Nanobody design against a Streptomyces CdiI immunity protein domain

The target was a CdiI immunity protein domain-containing protein from Streptomyces, and the sequence used may represent one domain of it. Its site was a largely helical surface combining hydrophobic and charged side chains.

Target sequence: MTAMAVSPATRQLCDAMFPDDEAASVLALLDLYTGAECERVHQAVIRLSGGRLGRLRIWLDEAKRNPETVLWFGESPSDVSQDTHTFGVEFINGFLDRHLDTPAEPTGE

Starting nanobody (VHH, 113 residues): QVQLVESGGGLVQPGRSLRLSCAASGYTLSNAYVAWYRQAPGKQRELVASILASGITNYADSVKGRFTISRDNGKNTVYLQMNSLKPEDTAVYYCNVKTNKYWGQGTQVTVSS

Modelled complex:
Amino acid sequence: MTAMAVSPATRQLCDAMFPDDEAASVLALLDLYTGAECERVHQAVIRLSGGRLGRLRIWLDEAKRNPETVLWFGESPSDVSQDTHTFGVEFINGFLDRHLDTPAEPTGE
Amino acid sequence: QVQLVESGGGLVQPGRSLRLSCAASGYTLSNAYVAWYRQAPGKQRELVASILASGITNYADSVKGRFTISRDNGKNTVYLQMNSLKPEDTAVYYCNVKTNKYWGQGTQVTVSS
Repeated sequence: MTAMAVSPATRQLCDAMFPDDEAASVLALLDLYTGAECERVHQAVIRLSGGRLGRLRIWLDEAKRNPETVLWFGESPSDVSQDTHTFGVEFINGFLDRHLDTPAEPTGE
Repeated sequence: QVQLVESGGGLVQPGRSLRLSCAASGYTLSNAYVAWYRQAPGKQRELVASILASGITNYADSVKGRFTISRDNGKNTVYLQMNSLKPEDTAVYYCNVKTNKYWGQGTQVTVSS
């Protein structure tokens, strides 16, 4: 279980984005980040994941290094055009999807 | 205060290479999302390459296989290696950190015979 309970808003977002049989996995992955702005970061990575666990893991790892990046991409900042922000998200997620869809890399220990 | 200084631009012939540098002061690049943008006359600024804190790199389709973004944390610097340059790569190149908050002044790249 997480070190912190997820809020009702975060749980609702998880339920909207992921199938019911992935709920435990999503909660376990969210526990990878317990740092600054935790609830905001959790919600941002859920949005960025588009319901893909592989993306969720990668964005959470990025948040451990720099949560500001994750918040910027996941919260649609008002100081840039929506088209520019959407392109940036798709630029990165397109790369992640190609790597997640590629036959196994040895990332296991 | 945060300052970004781009360098390494110039006038080169098609097919040649340049290495751009983005050196930061007042901001640590080691965990930053850093992006290179370019702007040609009369065009909007476009994203060319980026590097995440995790080291994952991304490229626009027009530069894939020719450009490489990299980071040297010991020098607090990010590079853009540009190989096989084309006239279409002519632009002012900008580095950007903190997701569009801090920009350098840019460095001109001109690819022309």

All structures and binding changes here were computational predictions, not experimental observations. Residues are numbered sequentially along each chain, without an antibody numbering scheme.

In the starting model, the binder's CDR2 residues L52, A53 and S54 gathered around target E62, while binder I56 and N58 lay against a hydrophobic patch including target F91, I92, F95 and L96. In CDR1, N31 reached target N66, and Y33 rested on target T69, F73 and I92. Each round made one or more replacements in the working design, the best so far, and was compared with it.

Round 1 introduced S54H/I56Y in CDR2, and computed binding fell sharply. Binder S54 had hydrogen-bonded to target E62 through both backbone and side chain, and binder I56 had rested against target I58, F95 and L96. The variant could not be placed reliably on the target. Two added rings may have crowded the loop, but their effects could not be separated. The starting sequence remained the working design.

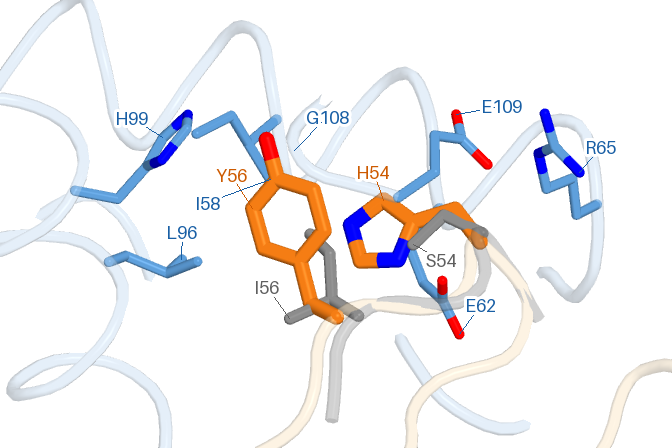
S54H/I56Y near target I58, E62, R65 and L96, with old side chains in gray, new ones in orange and target residues in blue. Throughout, dashed lines are the polar contacts of just the one model drawn; the discussion ignores those that don't recur across predictions.

Round 2 made the CDR2 replacement N58F, which was predicted to be beneficial. The asparagine had been a polar group among target F91, I92 and F95. The phenylalanine contacted target F87, I92, F95 and L96, and probably suited these nonpolar neighbours better. The binder also shifted, gaining a hydrogen bond from its N31 to the backbone of target R65 while its L52 left target I92. N58F was carried forward.

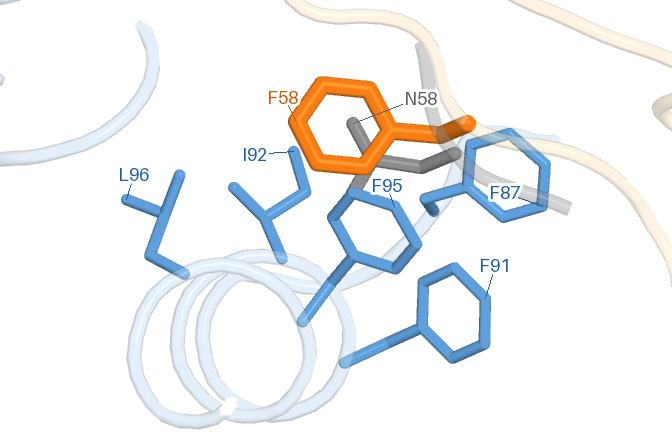
N58F with target F87, F91, I92, F95 and L96.

In round 3, A53L ranked far lower. Binder A53 had sat against target R65, with its backbone hydrogen-bonded to target E62. No dependable model of the leucine variant emerged. Where the backbone approached the target so closely, there may have been room for little more than a methyl group. Alanine was retained.

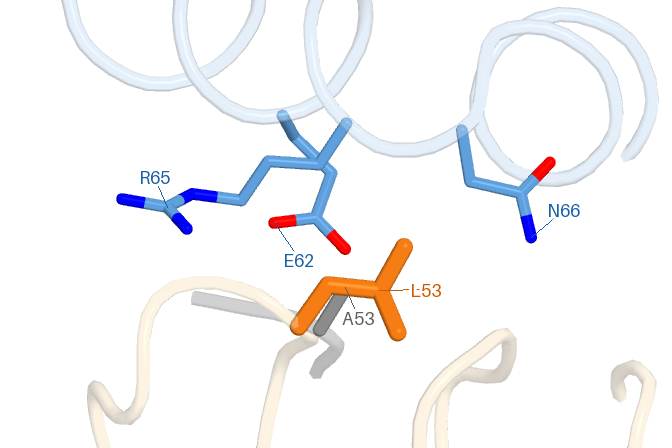
A53L beside target E62, R65 and N66.

Round 4 combined Y33W in CDR1 with L52S in CDR2, and the pair was expected to hurt binding badly. Binder Y33 had contacted target T69 and F73, and binder L52 had leaned on target E62. The variant's position on the target was uncertain. A bulkier ring at 33, the loss of nonpolar surface at 52, or both could have been responsible. Neither replacement was kept.

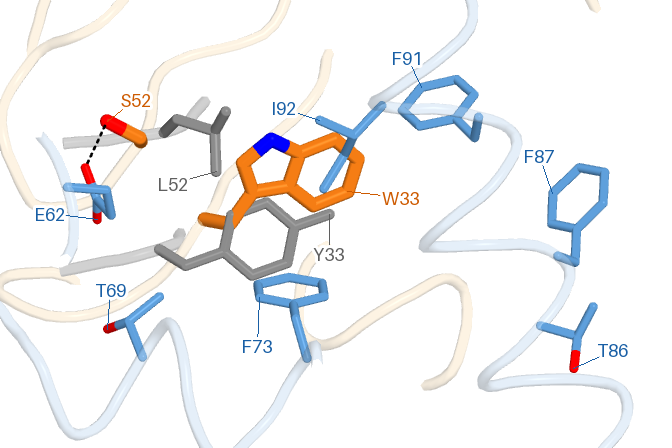
Y33W/L52S among target E62, T69, F73, F87 and I92.

Round 5 tested S54R, which was predicted to be strongly deleterious. Arginine might seem a natural partner for target E62, but no credible binding arrangement was found. The short serine had placed its hydroxyl directly at that glutamate. A long side chain probably could not reproduce this geometry, and it would also bring positive charge near target R65. Serine stayed.

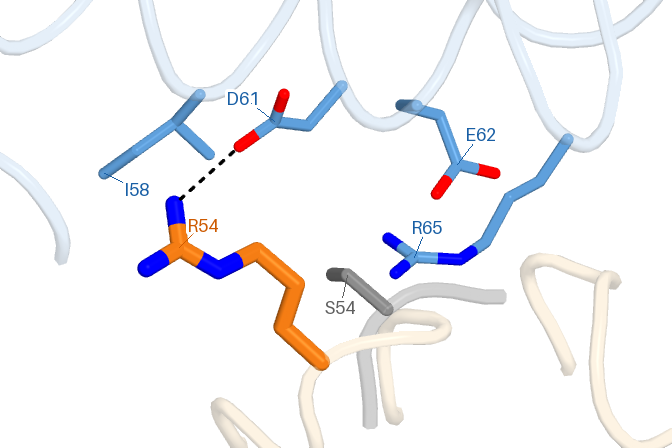
S54R with target I58, D61, E62 and R65.

With S50V/A53K in round 6, computed binding dropped steeply. Binder S50, in CDR2, had only grazed target F87, whereas binder A53 lay against target R65 and bonded to E62 through its backbone. The new contacts could not be established. Lysine at 53 fitted the suspicion of crowding raised by leucine, though the valine could also have contributed. The working design was unchanged.

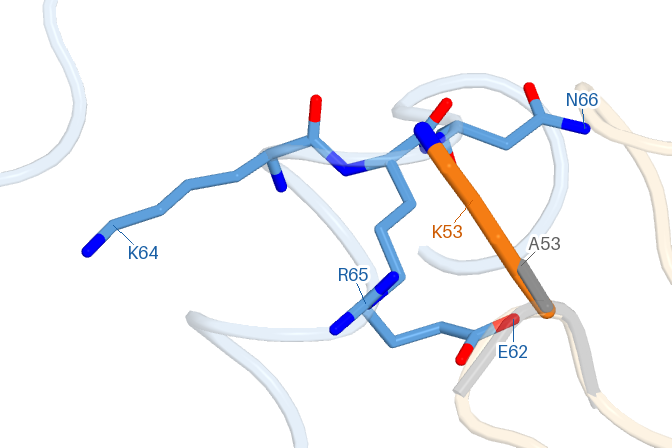
A53K, overlaid on the earlier design's pose, near target E62, R65 and N66.

Round 7 paired N31T in CDR1 with K101G in CDR3, and the variant ranked higher. Binder T31 preserved the backbone hydrogen bond to target N66 and the contact with target R65. It gave up the asparagine's hydrogen bond to the R65 backbone and added packing against N66. Binder position 101 had no stable target contact as either lysine or glycine. These small differences did not clearly explain the gain, and neither replacement could be credited alone. Both entered the working design.

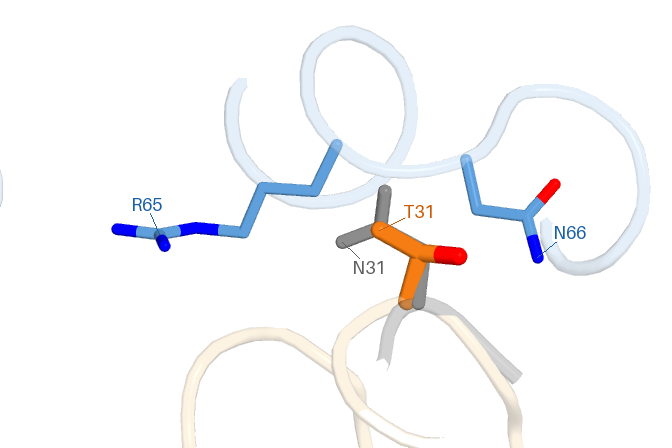
N31T next to target R65 and N66.

Round 8 brought S50G/S54M, a combination predicted to be deleterious. Glycine removed the contact between binder position 50 and target F87. Methionine at 54 reached target I58 and R65 and preserved the backbone bond to target E62, but had no hydroxyl for the side-chain bond. Elsewhere, binder T31 and T99 lost their packing against target N66 and W72, respectively. The new nonpolar contact apparently did not offset the losses, and both serines were retained.

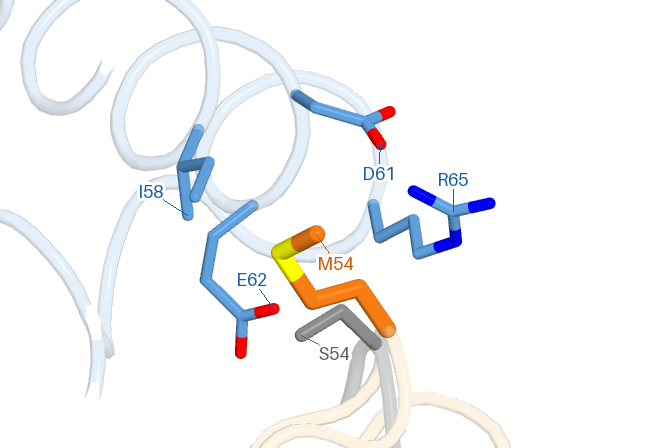
S54M with target I58, D61, E62 and R65.

In round 9, F58Y was expected to hurt considerably. Binder F58 had touched target F87, I92, F95 and L96, whereas the tyrosine contacted only target F91 and F95. The added hydroxyl was probably hard to accommodate among nonpolar side chains, leaving the ring less well seated. Phenylalanine stayed in place.

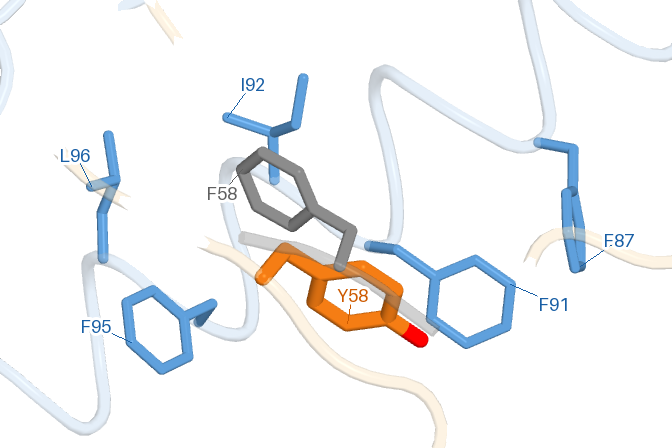
F58Y against target F87, F91, I92, F95 and L96.

Round 10 made S54H on its own, and it ranked much lower. The serine's two hydrogen bonds to target E62 and its contact with target R65 gave way to a complex too uncertain to interpret. Histidine could therefore do predicted harm without the I56Y of round 1, perhaps because of its bulk. It was not adopted.

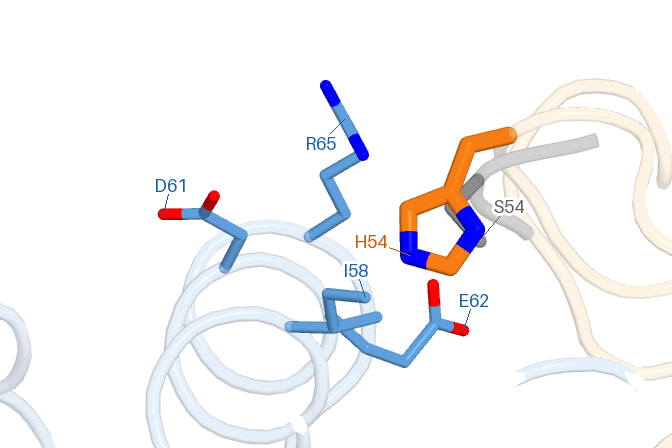
S54H near target I58, D61, E62 and R65.

The replacement in round 11 was Y33F, and computed binding went far down. Binder Y33 had lain against target T69 and F73, and the phenylalanine variant had no well-defined placement. Only a hydroxyl had been removed, which suggested that this group mattered. No hydrogen bond from it to the target had been identified, however, so the contacts left the result unexplained. Tyrosine was kept.

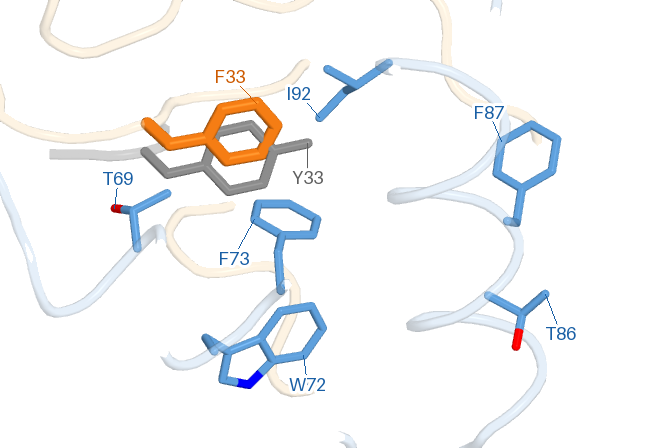
Y33F with target T69, W72, F73, F87 and I92.

Round 12 introduced L52F, which was expected to help. Binder L52 had contacted only target E62. The phenylalanine kept that contact and extended to target I58, W59 and I92, plausibly filling hydrophobic space that leucine had left open. The binder settled differently, with its Y59 meeting target F95 and its framework residues K64 and W103 meeting target H99 and T84. Some packing was lost, including binder L47 against target F87 and binder A53 against target R65. L52F joined the working design.

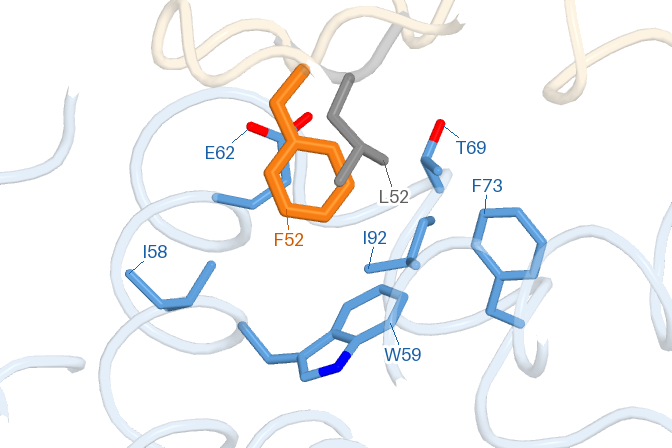
L52F among target I58, W59, E62 and I92.

F58L, in round 13, was predicted to be highly deleterious. Binder F58 by then contacted target F91, I92, F95 and L96, while the leucine reached target F87, I92 and F95. The binder moved, its Y59 and K64 came away from target F95, and the salt bridge between binder D61 and target R98 broke. Binder K64 ended up near the like charge of R98. Hydrophobicity alone seemed insufficient at 58, where a broad, flat ring may have held the binder in position. F58 was retained.

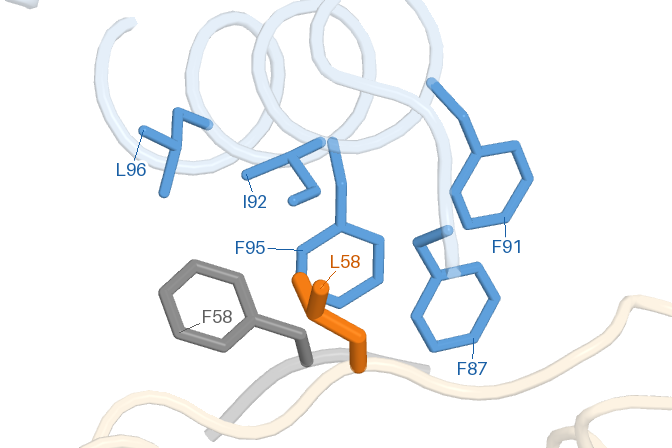
F58L with target F87, F91, I92, F95 and L96.

Round 14 tested I56L/F58L, which also ranked far lower. Binder I56 had touched target I58, and binder F58 had covered the patch around target I92 and F95. The double variant yielded no trustworthy complex. Since F58L alone had already carried a large predicted cost, this said little about leucine at 56. Both replacements were dropped.

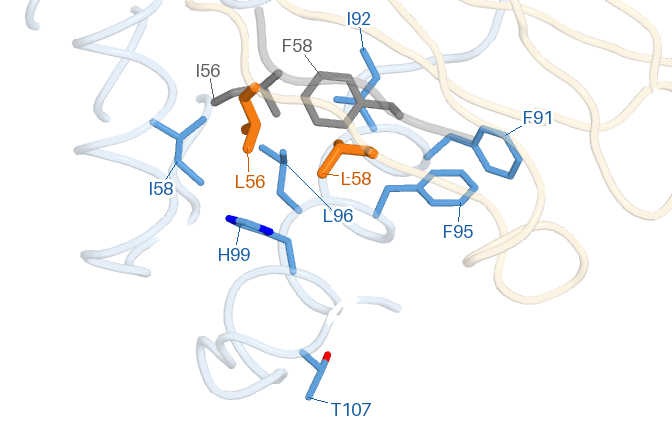
I56L/F58L near target I58, F91, I92, F95 and L96.

In round 15, the CDR2 replacement T57L sent computed binding sharply down. Binder T57 had merely brushed target F95, and the leucine variant could not be positioned with confidence. So slight a contact did not account for the loss, although threonine's branching may have supported the local backbone shape. Threonine remained.

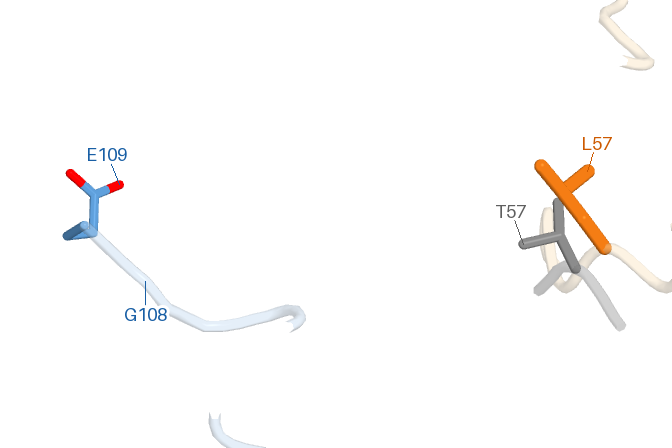
T57L with target G108 and E109.

Round 16 applied S54H to the working design that now carried F52, and it was again expected to hurt greatly. This time the histidine was modelled with both hydrogen bonds to target E62 intact, plus packing against target D61 and E62. The contacts thus offered no explanation. Together with the arginine and methionine variants, the result suggested that small size mattered here, beyond the ability to form a hydrogen bond. S54 was kept.

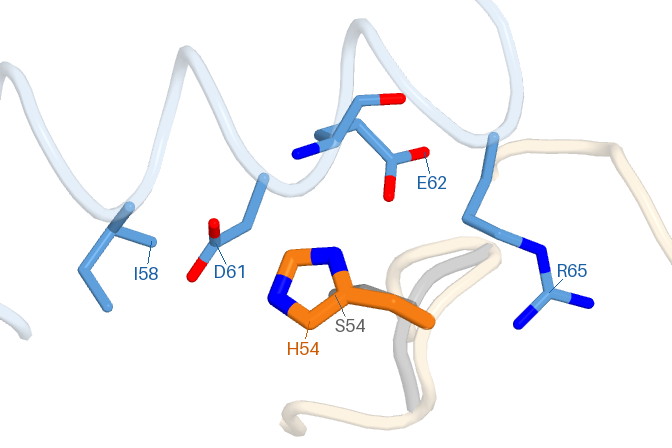
S54H beside target I58, D61, E62 and R65.

Round 17 made the CDR3 replacement K98R, which was predicted to be neutral. Binder K98 had no persistent contact with the target. The arginine kept the positive charge and reached target W72, while binder W103 lost touch with target T84. The gain and loss may have cancelled, and the working design stayed as it was.

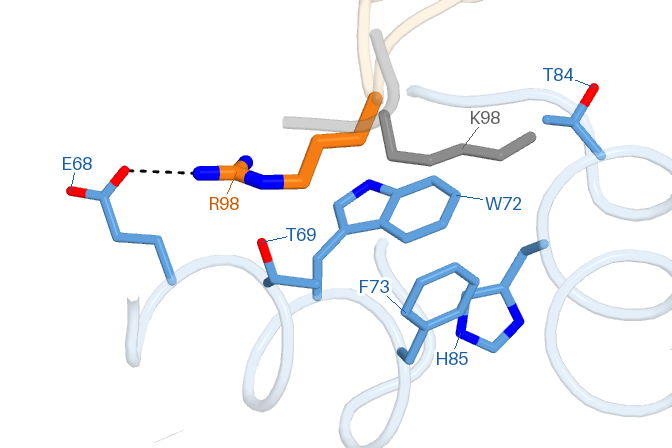
K98R near target E68, W72, F73 and T84.

In round 18, Y33A ranked far lower. Binder Y33 had spanned target T69, F73 and I92, a surface a methyl group could hardly cover, and the alanine variant had no reliable binding arrangement. Since phenylalanine had also fared poorly, the position appeared to need the whole tyrosine side chain. The replacement was discarded.

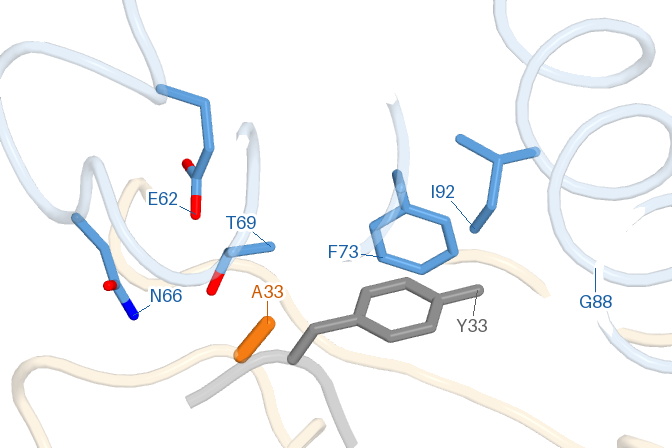
Y33A with target N66, T69, F73 and I92.

The best design overall was the one reached in round 12, carrying N31T/L52F/N58F/K101G. It ranked far higher than the start, and its interface was predicted with moderate confidence.

Final sequence: QVQLVESGGGLVQPGRSLRLSCAASGYTLSTAYVAWYRQAPGKQRELVASIFASGITFYADSVKGRFTISRDNGKNTVYLQMNSLKPEDTAVYYCNVKTNGYWGQGTQVTVSS

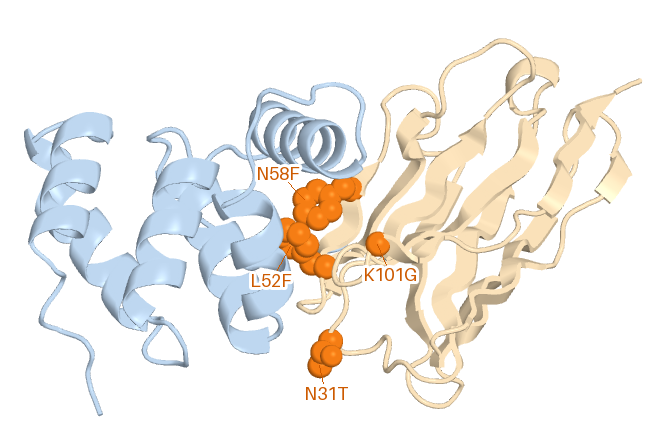
The whole final complex, with the target in pale blue, the binder in pale orange and side chains that differ from the start as orange spheres.

For this target, the predictions favored an interface carried by three aromatic binder residues, all meeting target I92. Phenylalanine at 52 also reached target I58, W59 and E62, and phenylalanine at 58 covered target F91, F95 and L96, outranking asparagine, tyrosine and leucine. Tyrosine at 33 lay on target T69 and F73 and was preferred to phenylalanine and alanine. Between the hydrophobic contacts and the polar edge of the site, the models favored small residues, with binder A53 and S54 hydrogen-bonded to target E62. Binder T31 and G101 were favored as a pair, and the framework contributed a modelled salt bridge from binder D61 to target R98. The predictions argued against larger side chains at binder positions 53 and 54, leucine at 57, adding a hydroxyl to the ring at 58 and removing one from the ring at 33.